# Nanobody recognition of a Stygiolobus DUF2226 protein

The target is a DUF2226 domain-containing protein from Stygiolobus, and the chain used here may be just one domain of it.

Target sequence: MVELKNDERIFRFVMKFIELREKLGDNLIKVTLEENKNEIVVYVRDKVDFTIDSVKFKSIKEELKEKLTQINGVRKVIFEENKVKVFVDKIYPELFETVSVTVYEIGKEFGEEIEWEIEEIT

The binder is a nanobody of 115 residues, with the starting sequence: EVQLVESGGGLVQTGDSLRLSCAASGSSGRFKEMAWFRQAPGKQRELVARVKSDGGTGYADFAKVRFTISRDTAKQTVYLQMSSLRPEDTAVYYCAVYYGYRLYWGQGTQVTVSS

Modelled complex:
Amino acid sequence: MVELKNDERIFRFVMKFIELREKLGDNLIKVTLEENKNEIVVYVRDKVDFTIDSVKFKSIKEELKEKLTQINGVRKVIFEENKVKVFVDKIYPELFETVSVTVYEIGKEFGEEIEWEIEEIT
Amino acid sequence: EVQLVESGGGLVQTGDSLRLSCAASGSSGRFKEMAWFRQAPGKQRELVARVKSDGGTGYADFAKVRFTISRDTAKQTVYLQMSSLRPEDTAVYYCAVYYGYRLYWGQGTQVTVSS
């Protein structure tokens, strides 16, 4: 019974992954199963406008925007094709490193290498 | 371990030019960004100029016209050409490199501009 449950869970996970890949296309980054909450987590590039029961969506762009705009000194965050641009009043070492670490940690969570730039507002 | 050695600082007069150099070593990887910062007495260390591995540059407002940053990727060296120097440019100038997700710093080189 335990072995059958594990195989069934893996099979359902694989089938859900295939379905989500079809539905999301290039927006899909990865899918994970959060065992302690019995929840599927779907990592995407752009926020989706729909919900799926027992599925939590995480958007890399929404996470970047949320976390970066909370940093003292950050005024604006813009997404370009392959990078995120962070606009600040003035580039101080501490601010630069806080932005760098924030981007790095989000990239690690999503399994993505995130290109970014920091610029001073003119 | 990343090591940075600045050189080229000194005492100059208003209107003079000066070229700072910074040699970086101790990394088998490429530095994504190299930069110059400066710190005047009683002030926060501030960006002067930066250059990315693709050659893209950025400058603080006070530096846009008078200073030029460049890098020699083969030597892992960054330069700051300073022209039309003013007494307010007096500071310790620090080389910085962005590697991994952190900044690494040299010991600094003093630039003093007399009137």
């Amino acid at each position: 019974m335990v072995e059958l449950k594990n195989d069934e869970r893996i099979f359902r996970f694989v089938m859900k992954f295939i379905e989500l890949r079809e539905k999301l296309g290039d927006n899909l980054i990865k899918v994970t199963l959060e065992e302690n909450k019995n929840e599927i987590v779907v990592y995407v590039r752009d926020k989706v406008d729909f919900t799926i029961d027992s599925v939590k969506f995480k958007s890399i762009k929404e996470e970047l925007k949320e976390k970066l705009t909370q940093i003292n000194g950050v005024r604006k965050v813009i997404f370009e094709e392959n990078k995120v641009k962070v606009f600040v009043d003035k580039i101080y070492p501490e601010l630069f490193e806080t932005v760098s670490v924030t981007v790095y940690e989000i990239g690690k969570e999503f399994g993505e290498e995130i290109e970014w730039e920091i610029e001073e507002i003119t | 371990e990343v090591q940075l050695v600045e050189s080229g600082g000194g005492l100059v007069q208003t209107g003079d030019s000066l070229r700072l150099s910074c040699a970086a070593s101790g990394s088998s990887g490429r530095f994504k960004e190299m930069a110059w910062f400066r710190q005047a007495p009683g002030k926060q260390r501030e960006l002067v100029a930066r250059v990315k591995s693709d050659g893209g540059t950025g400058y603080a407002d006070f530096a846009k016209v008078r200073f030029t940053i460049s890098r020699d990727t083969a030597k892992q060296t960054v330069y700051l050409q300073m022209s039309s120097l003013r007494p307010e440019d007096t500071a310790v100038y620090y080389c910085a490199v962005y590697y991994g997700y952190r900044l690494y710093w040299g010991q600094g080189t003093q630039v003093t501009v007399s009137s």

The site lies toward the target's C-terminus. It comprises a loop (Lys90, Ile91, Tyr92), a helix face (including Pro93, Phe96, Glu97, Ser100, Val101 and Tyr104) and a strand (including Glu115, Trp116, Glu117 and Ile118). At the start, the nanobody's framework meets the loop and Pro93, CDR2 meets the strand, and CDR3 lies along the helix.

All structures and binding outcomes here are computed, and none is measured. Numbering is sequential along each chain and follows no antibody scheme. Each step alters the best design so far and is compared with it; swapped residues always belong to the binder.

1. Tyr98→Lys and Leu103→Phe are made together in CDR3. Tyr98 rests against target Phe96, Ser100 and Trp116, hydrogen-bonding to the last two, while Leu103 touches target Pro93, Phe96 and Glu97. The pair is predicted to be very harmful and is dropped. No reliable binding geometry emerges. A charge beside aromatic rings or excess bulk against the helix could each be responsible.

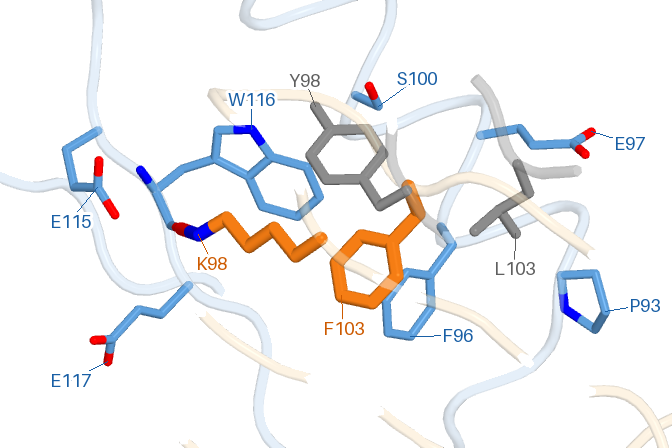
Tyr98→Lys and Leu103→Phe near target Pro93, Phe96, Glu97, Ser100 and Trp116, with old side chains gray, new ones orange and target residues blue, as in all close-ups. Only one of the repeated predictions is pictured each time, with dashes for its possible hydrogen bonds; a bond that most other predictions lack is treated as absent in the text.

2. Lys52→Asn and Tyr59→Val alter CDR2. Lys52 forms a salt bridge with target Glu117, and Tyr59 has no consistent contact with the target. The variant is a far poorer predicted binder, so the starting design stays. The model cannot place it with confidence. Losing the positive charge beside an acidic strand is a plausible cause, though Tyr59 may also support the nanobody's own structure.

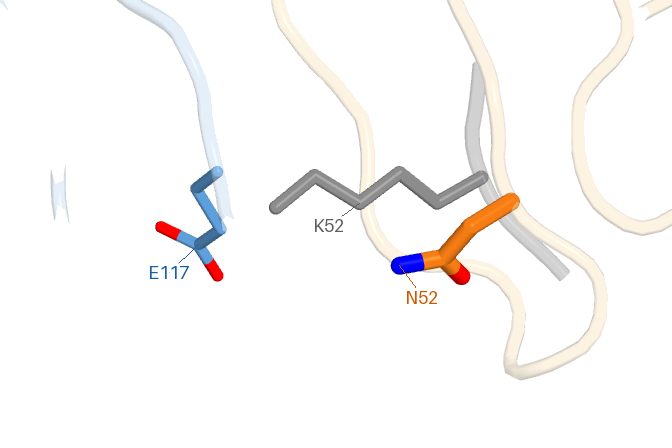
Lys52→Asn beside target Glu117.

3. Tyr98→Leu, made alone, removes the ring and hydroxyl that meet target Phe96, Ser100 and Trp116. The swap is expected to enhance affinity and is carried forward. Leucine keeps the contacts with Phe96 and Trp116 without the hydrogen bonds, and binder Lys52 gains a salt bridge to target Glu119. Nonpolar fit therefore seems to matter more here than the hydroxyl.

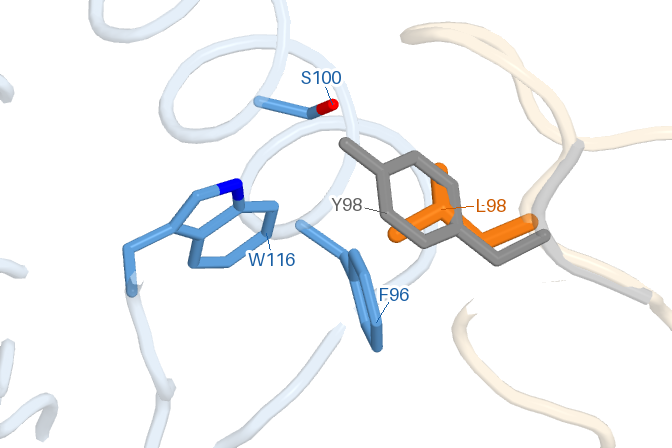
Tyr98→Leu among target Phe96, Ser100 and Trp116.

4. Leu98→Glu puts a carboxylate where leucine lies against target Phe96 and Trp116. By the model, this design is much less likely to bind, and leucine stays. No dependable complex is found, probably because a charge pays heavily for losing water beside these rings.

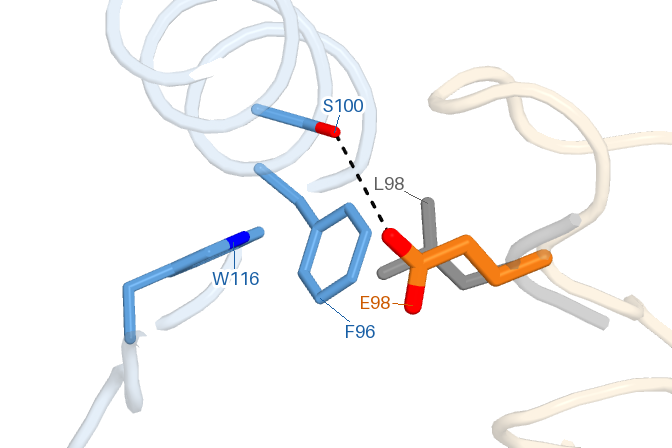
Leu98→Glu with target Phe96, Ser100 and Trp116.

5. Lys32→Leu in CDR1 accompanies Leu98→Ser. Lys32 touches target Trp116 and hydrogen-bonds to its backbone, while Leu98 contacts target Phe96 and Trp116. Predicted affinity is sharply reduced, and neither swap is kept. The binder's placement becomes uncertain. Leucine cannot make lysine's side-chain hydrogen bond and serine offers little nonpolar surface, so either loss could explain the result.

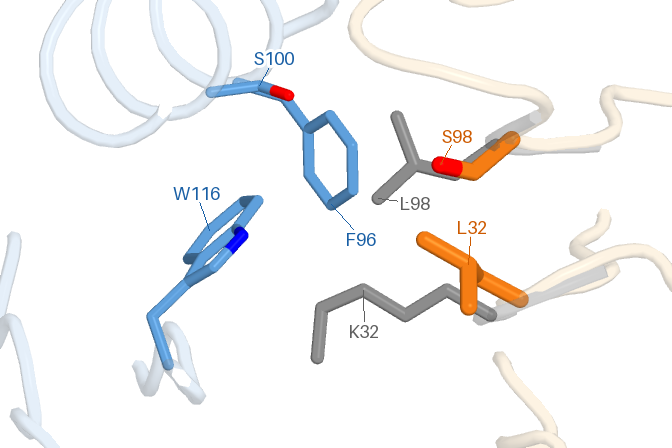
Lys32→Leu and Leu98→Ser, shown with target Phe96, Ser100 and Trp116.

6. Leu98→Val shortens the side chain that meets target Phe96 and Trp116. This is predicted to be strongly harmful and is set aside. Valine reaches only Phe96, binder Arg102 loses its salt bridge to target Glu97, and binder Leu103 leaves target Pro93. Being nonpolar is evidently not enough: the position appears to need reach, and branching next to the backbone may also disturb CDR3.

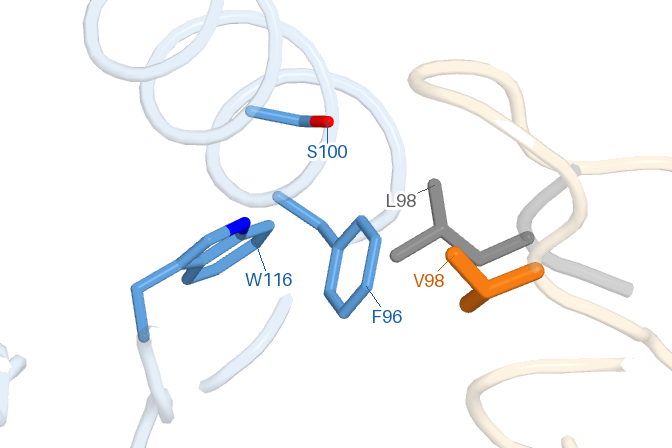
Leu98→Val near target Phe96, Ser100 and Trp116.

7. Arg50→Tyr in CDR2 comes with Gly100→Met in CDR3. Arg50 touches target Ile91 and Ile118, hydrogen-bonds to the Ile118 backbone and pairs with Glu119; Gly100 only grazes target Ser100. The result is a better predicted binder and becomes the best design so far. Tyr50 keeps the backbone hydrogen bond and meets Phe96, as binder Phe37 now does, while binder Glu33 reaches target Trp116. Met100 has no persistent contact in this model. Fuller coverage of the aromatic patch may outweigh the lost salt bridge, but the swaps cannot be credited separately.

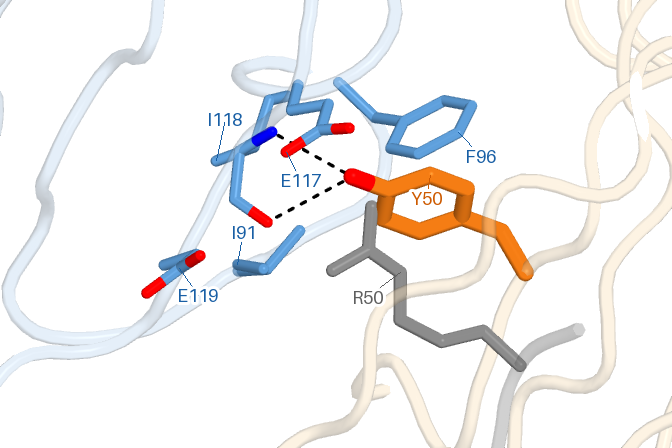
Arg50→Tyr among target Ile91, Phe96, Glu117, Ile118 and Glu119.

8. Lys52→Met removes the charge from a residue that now pairs with target Glu115, touches Trp116 and hydrogen-bonds to the Trp116 backbone. The swap is expected to reduce affinity and is not adopted. Methionine merely brushes those two residues. Since the side chains are similar in length, the result points to lysine's amino group as the useful part.

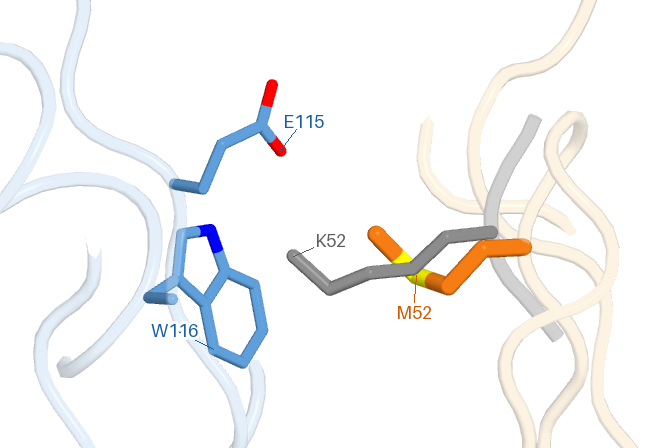
Lys52→Met beside target Glu115 and Trp116.

9. Asp54→Ser in CDR2 is combined with Tyr101→Pro in CDR3. Asp54 sits near the like charge of target Glu115, and Tyr101 lies against target Val101 and Tyr104. Together they are predicted to be helpful, and both are carried forward. The new residues make only faint contact, but CDR1 gains partners: Lys32 meets target Tyr104, and Glu33 hydrogen-bonds to that tyrosine and touches Phe96. Relief of charge repulsion may contribute, as may a reshaped CDR3 that makes room for CDR1.

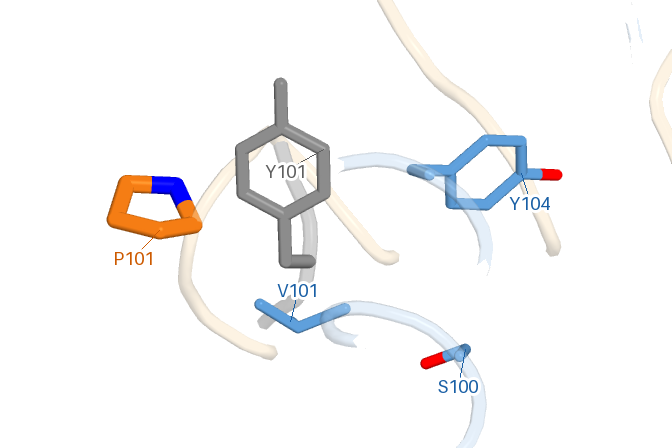
Tyr101→Pro with target Ser100, Val101 and Tyr104.

10. Leu103→Val trims a residue that touches target Phe96 and Glu97 and hydrogen-bonds to Glu97 through its own backbone. The model makes this variant far less likely to bind, so Leu103 remains. Valine preserves the Glu97 interactions but no longer reaches Phe96, which suggests that covering this ring is a major part of leucine's role.

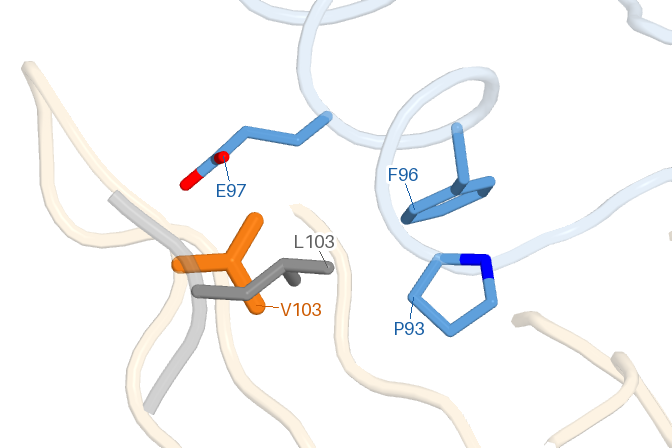
Leu103→Val near target Pro93, Phe96 and Glu97.

11. Tyr50→His and Leu98→Ile are tested together. Tyr50 contacts target Phe96 and Ile118 and bonds to the Ile118 backbone; Leu98 by now lies against target Tyr104. The design is a much poorer predicted binder and is discarded. The nanobody shifts, with His50 touching Ile91 and Ile118 but losing both Phe96 and the hydrogen bond. Ile98 meets target Phe96 and Ser100, and CDR1 loses Tyr104. New salt bridges to the strand apparently cannot compensate, though which swap drives the shift is unresolved.

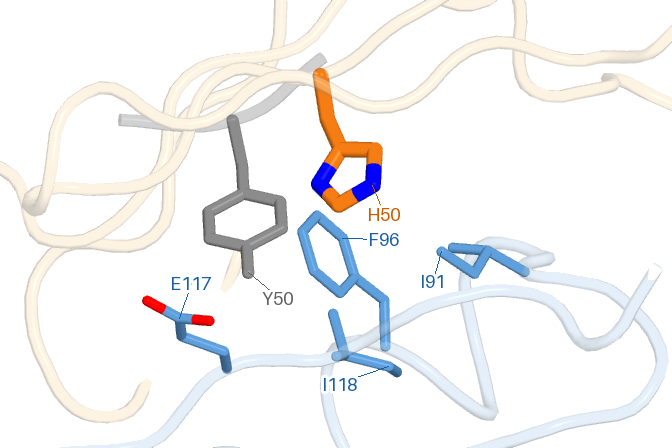
Tyr50→His with target Ile91, Phe96, Glu117 and Ile118.

12. Lys32→Tyr and Lys52→Tyr replace two positive side chains. Lys32 touches target Tyr104, while Lys52 engages target Glu115 and Trp116. A large reduction in affinity is expected, and both lysines stay. Tyr32 hydrogen-bonds to Tyr104 and Tyr52 retains the Trp116 interactions, but the Glu115 salt bridge disappears and binder Glu33 loses Tyr104. The lost charge and the displaced CDR1 contact are both plausible causes.

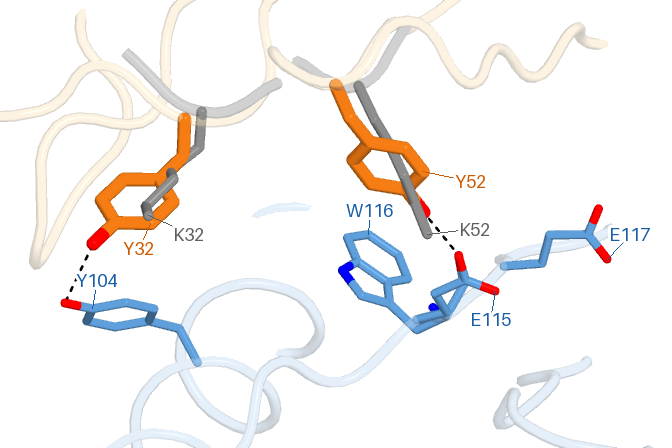
Lys32→Tyr and Lys52→Tyr near target Tyr104, Glu115, Trp116 and Glu117.

13. Tyr50→Arg is paired with Met100→Asn. Tyr50 spans target Phe96 and Ile118, and Met100 now rests on target Val101 and Tyr104. The combination is predicted to be harmful and is not kept. In a shifted complex, Arg50 holds Ile118 and pairs with Glu119 but misses Phe96. Asn100 scarcely meets the helix, and CDR1 loses Tyr104. Added salt bridges again seem a poor exchange for contact with the aromatic residues.

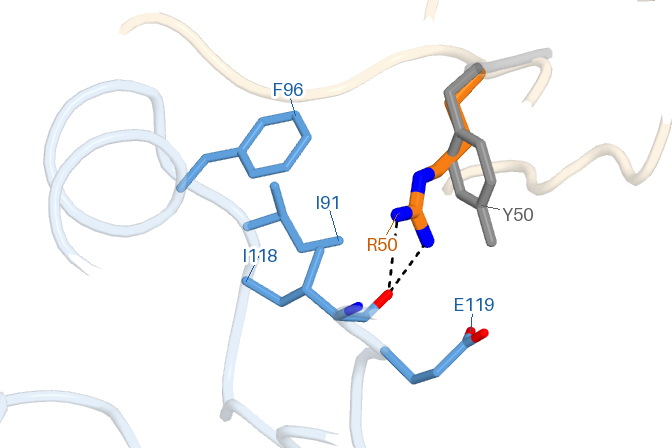
Tyr50→Arg near target Ile91, Phe96, Ile118 and Glu119, with the earlier binder superimposed on the new pose.

14. Glu33→Asp shortens a CDR1 residue that touches target Phe96, Tyr104 and Trp116 and hydrogen-bonds to Tyr104. The swap is predicted to be harmless but brings no clear gain, so Glu33 stays. Aspartate keeps all these interactions, suggesting that either carboxylate can serve.

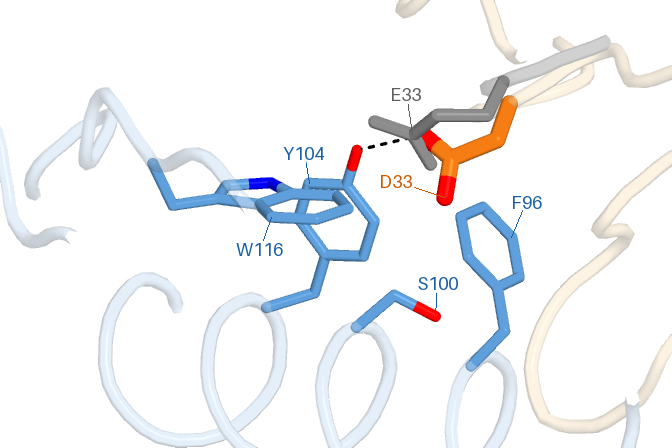
Glu33→Asp among target Phe96, Ser100, Tyr104 and Trp116.

15. Tyr50→Arg and Met100→Gly restore the starting residues at both positions. Tyr50 contacts target Phe96 and Ile118, and Met100 contacts target Val101 and Tyr104. By the model, the variant is less likely to bind, and it is set aside. Arg50 keeps Ile118 but not Phe96, glycine only skims target Ser100, and CDR1 again loses Tyr104. This agrees with step 7 on the value of the tyrosine and methionine as a pair, without separating their shares.

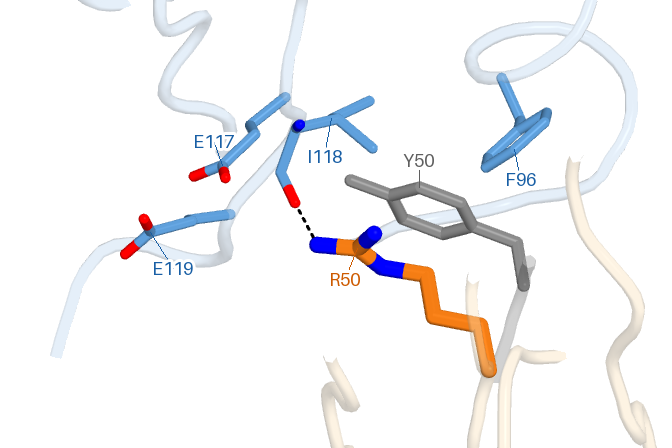
Tyr50→Arg with target Phe96, Glu117, Ile118 and Glu119.

16. Lys32→Phe accompanies Leu103→Arg. Lys32 touches target Tyr104, and Leu103 touches target Phe96 and Glu97. The outcome is a far poorer predicted binder, and neither swap is retained. Arg103 forms a salt bridge with Glu97 and bonds to the target's Pro93 backbone, but abandons Phe96. Phe32 still meets Tyr104, while binder Glu33 and Leu98 lose it. Uncovering Phe96 echoes step 10, although the CDR1 swap may share responsibility.

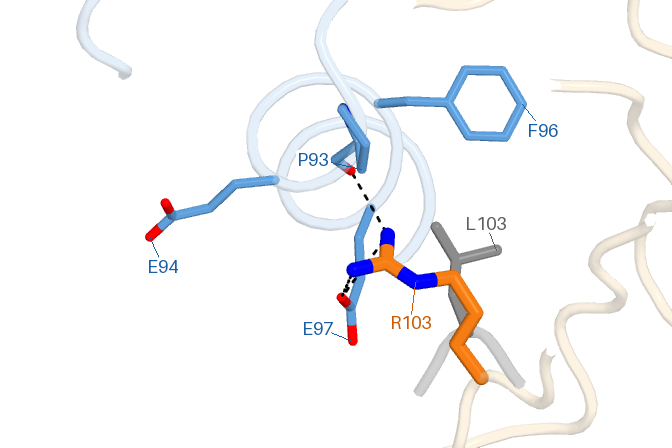
Leu103→Arg near target Pro93, Glu94, Phe96 and Glu97.

The best design overall comes from step 9 and carries Arg50→Tyr, Asp54→Ser, Tyr98→Leu, Gly100→Met and Tyr101→Pro. It is a far better predicted binder than the starting nanobody, and its interface is modelled with confidence.

Final sequence: EVQLVESGGGLVQTGDSLRLSCAASGSSGRFKEMAWFRQAPGKQRELVAYVKSSGGTGYADFAKVRFTISRDTAKQTVYLQMSSLRPEDTAVYYCAVLYMPRLYWGQGTQVTVSS

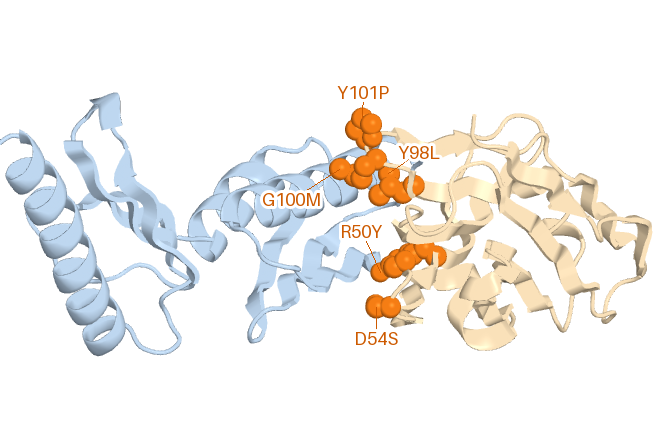
The whole final complex, with the target pale blue, the binder pale orange and side chains that differ from the start shown as orange spheres.

The predictions favor a binder that covers the target's Phe96, Tyr104 and Trp116 while hydrogen-bonding to the backbone of its strand. In the binder, leucine is preferred at 98 and 103, with Tyr50 spanning target Phe96 and Ile118 and Met100 resting on target Val101 and Tyr104. Position 52 suits a lysine that pairs with target Glu115, and position 33 accepts either acidic residue as a partner for target Tyr104. Ser54 and Pro101 are favored together. Lys32 is best retained, though it is never tested alone. The framework's Phe37, Gln44, Arg45, Glu46, Leu47 and Trp105, left unchanged throughout, hold the target's Lys90 to Pro93 stretch.

The predictions argue against valine at binder positions 98 or 103, a charge at 98, removing the positive charge at 52, and giving up contact with the target's aromatic rings for extra salt bridges.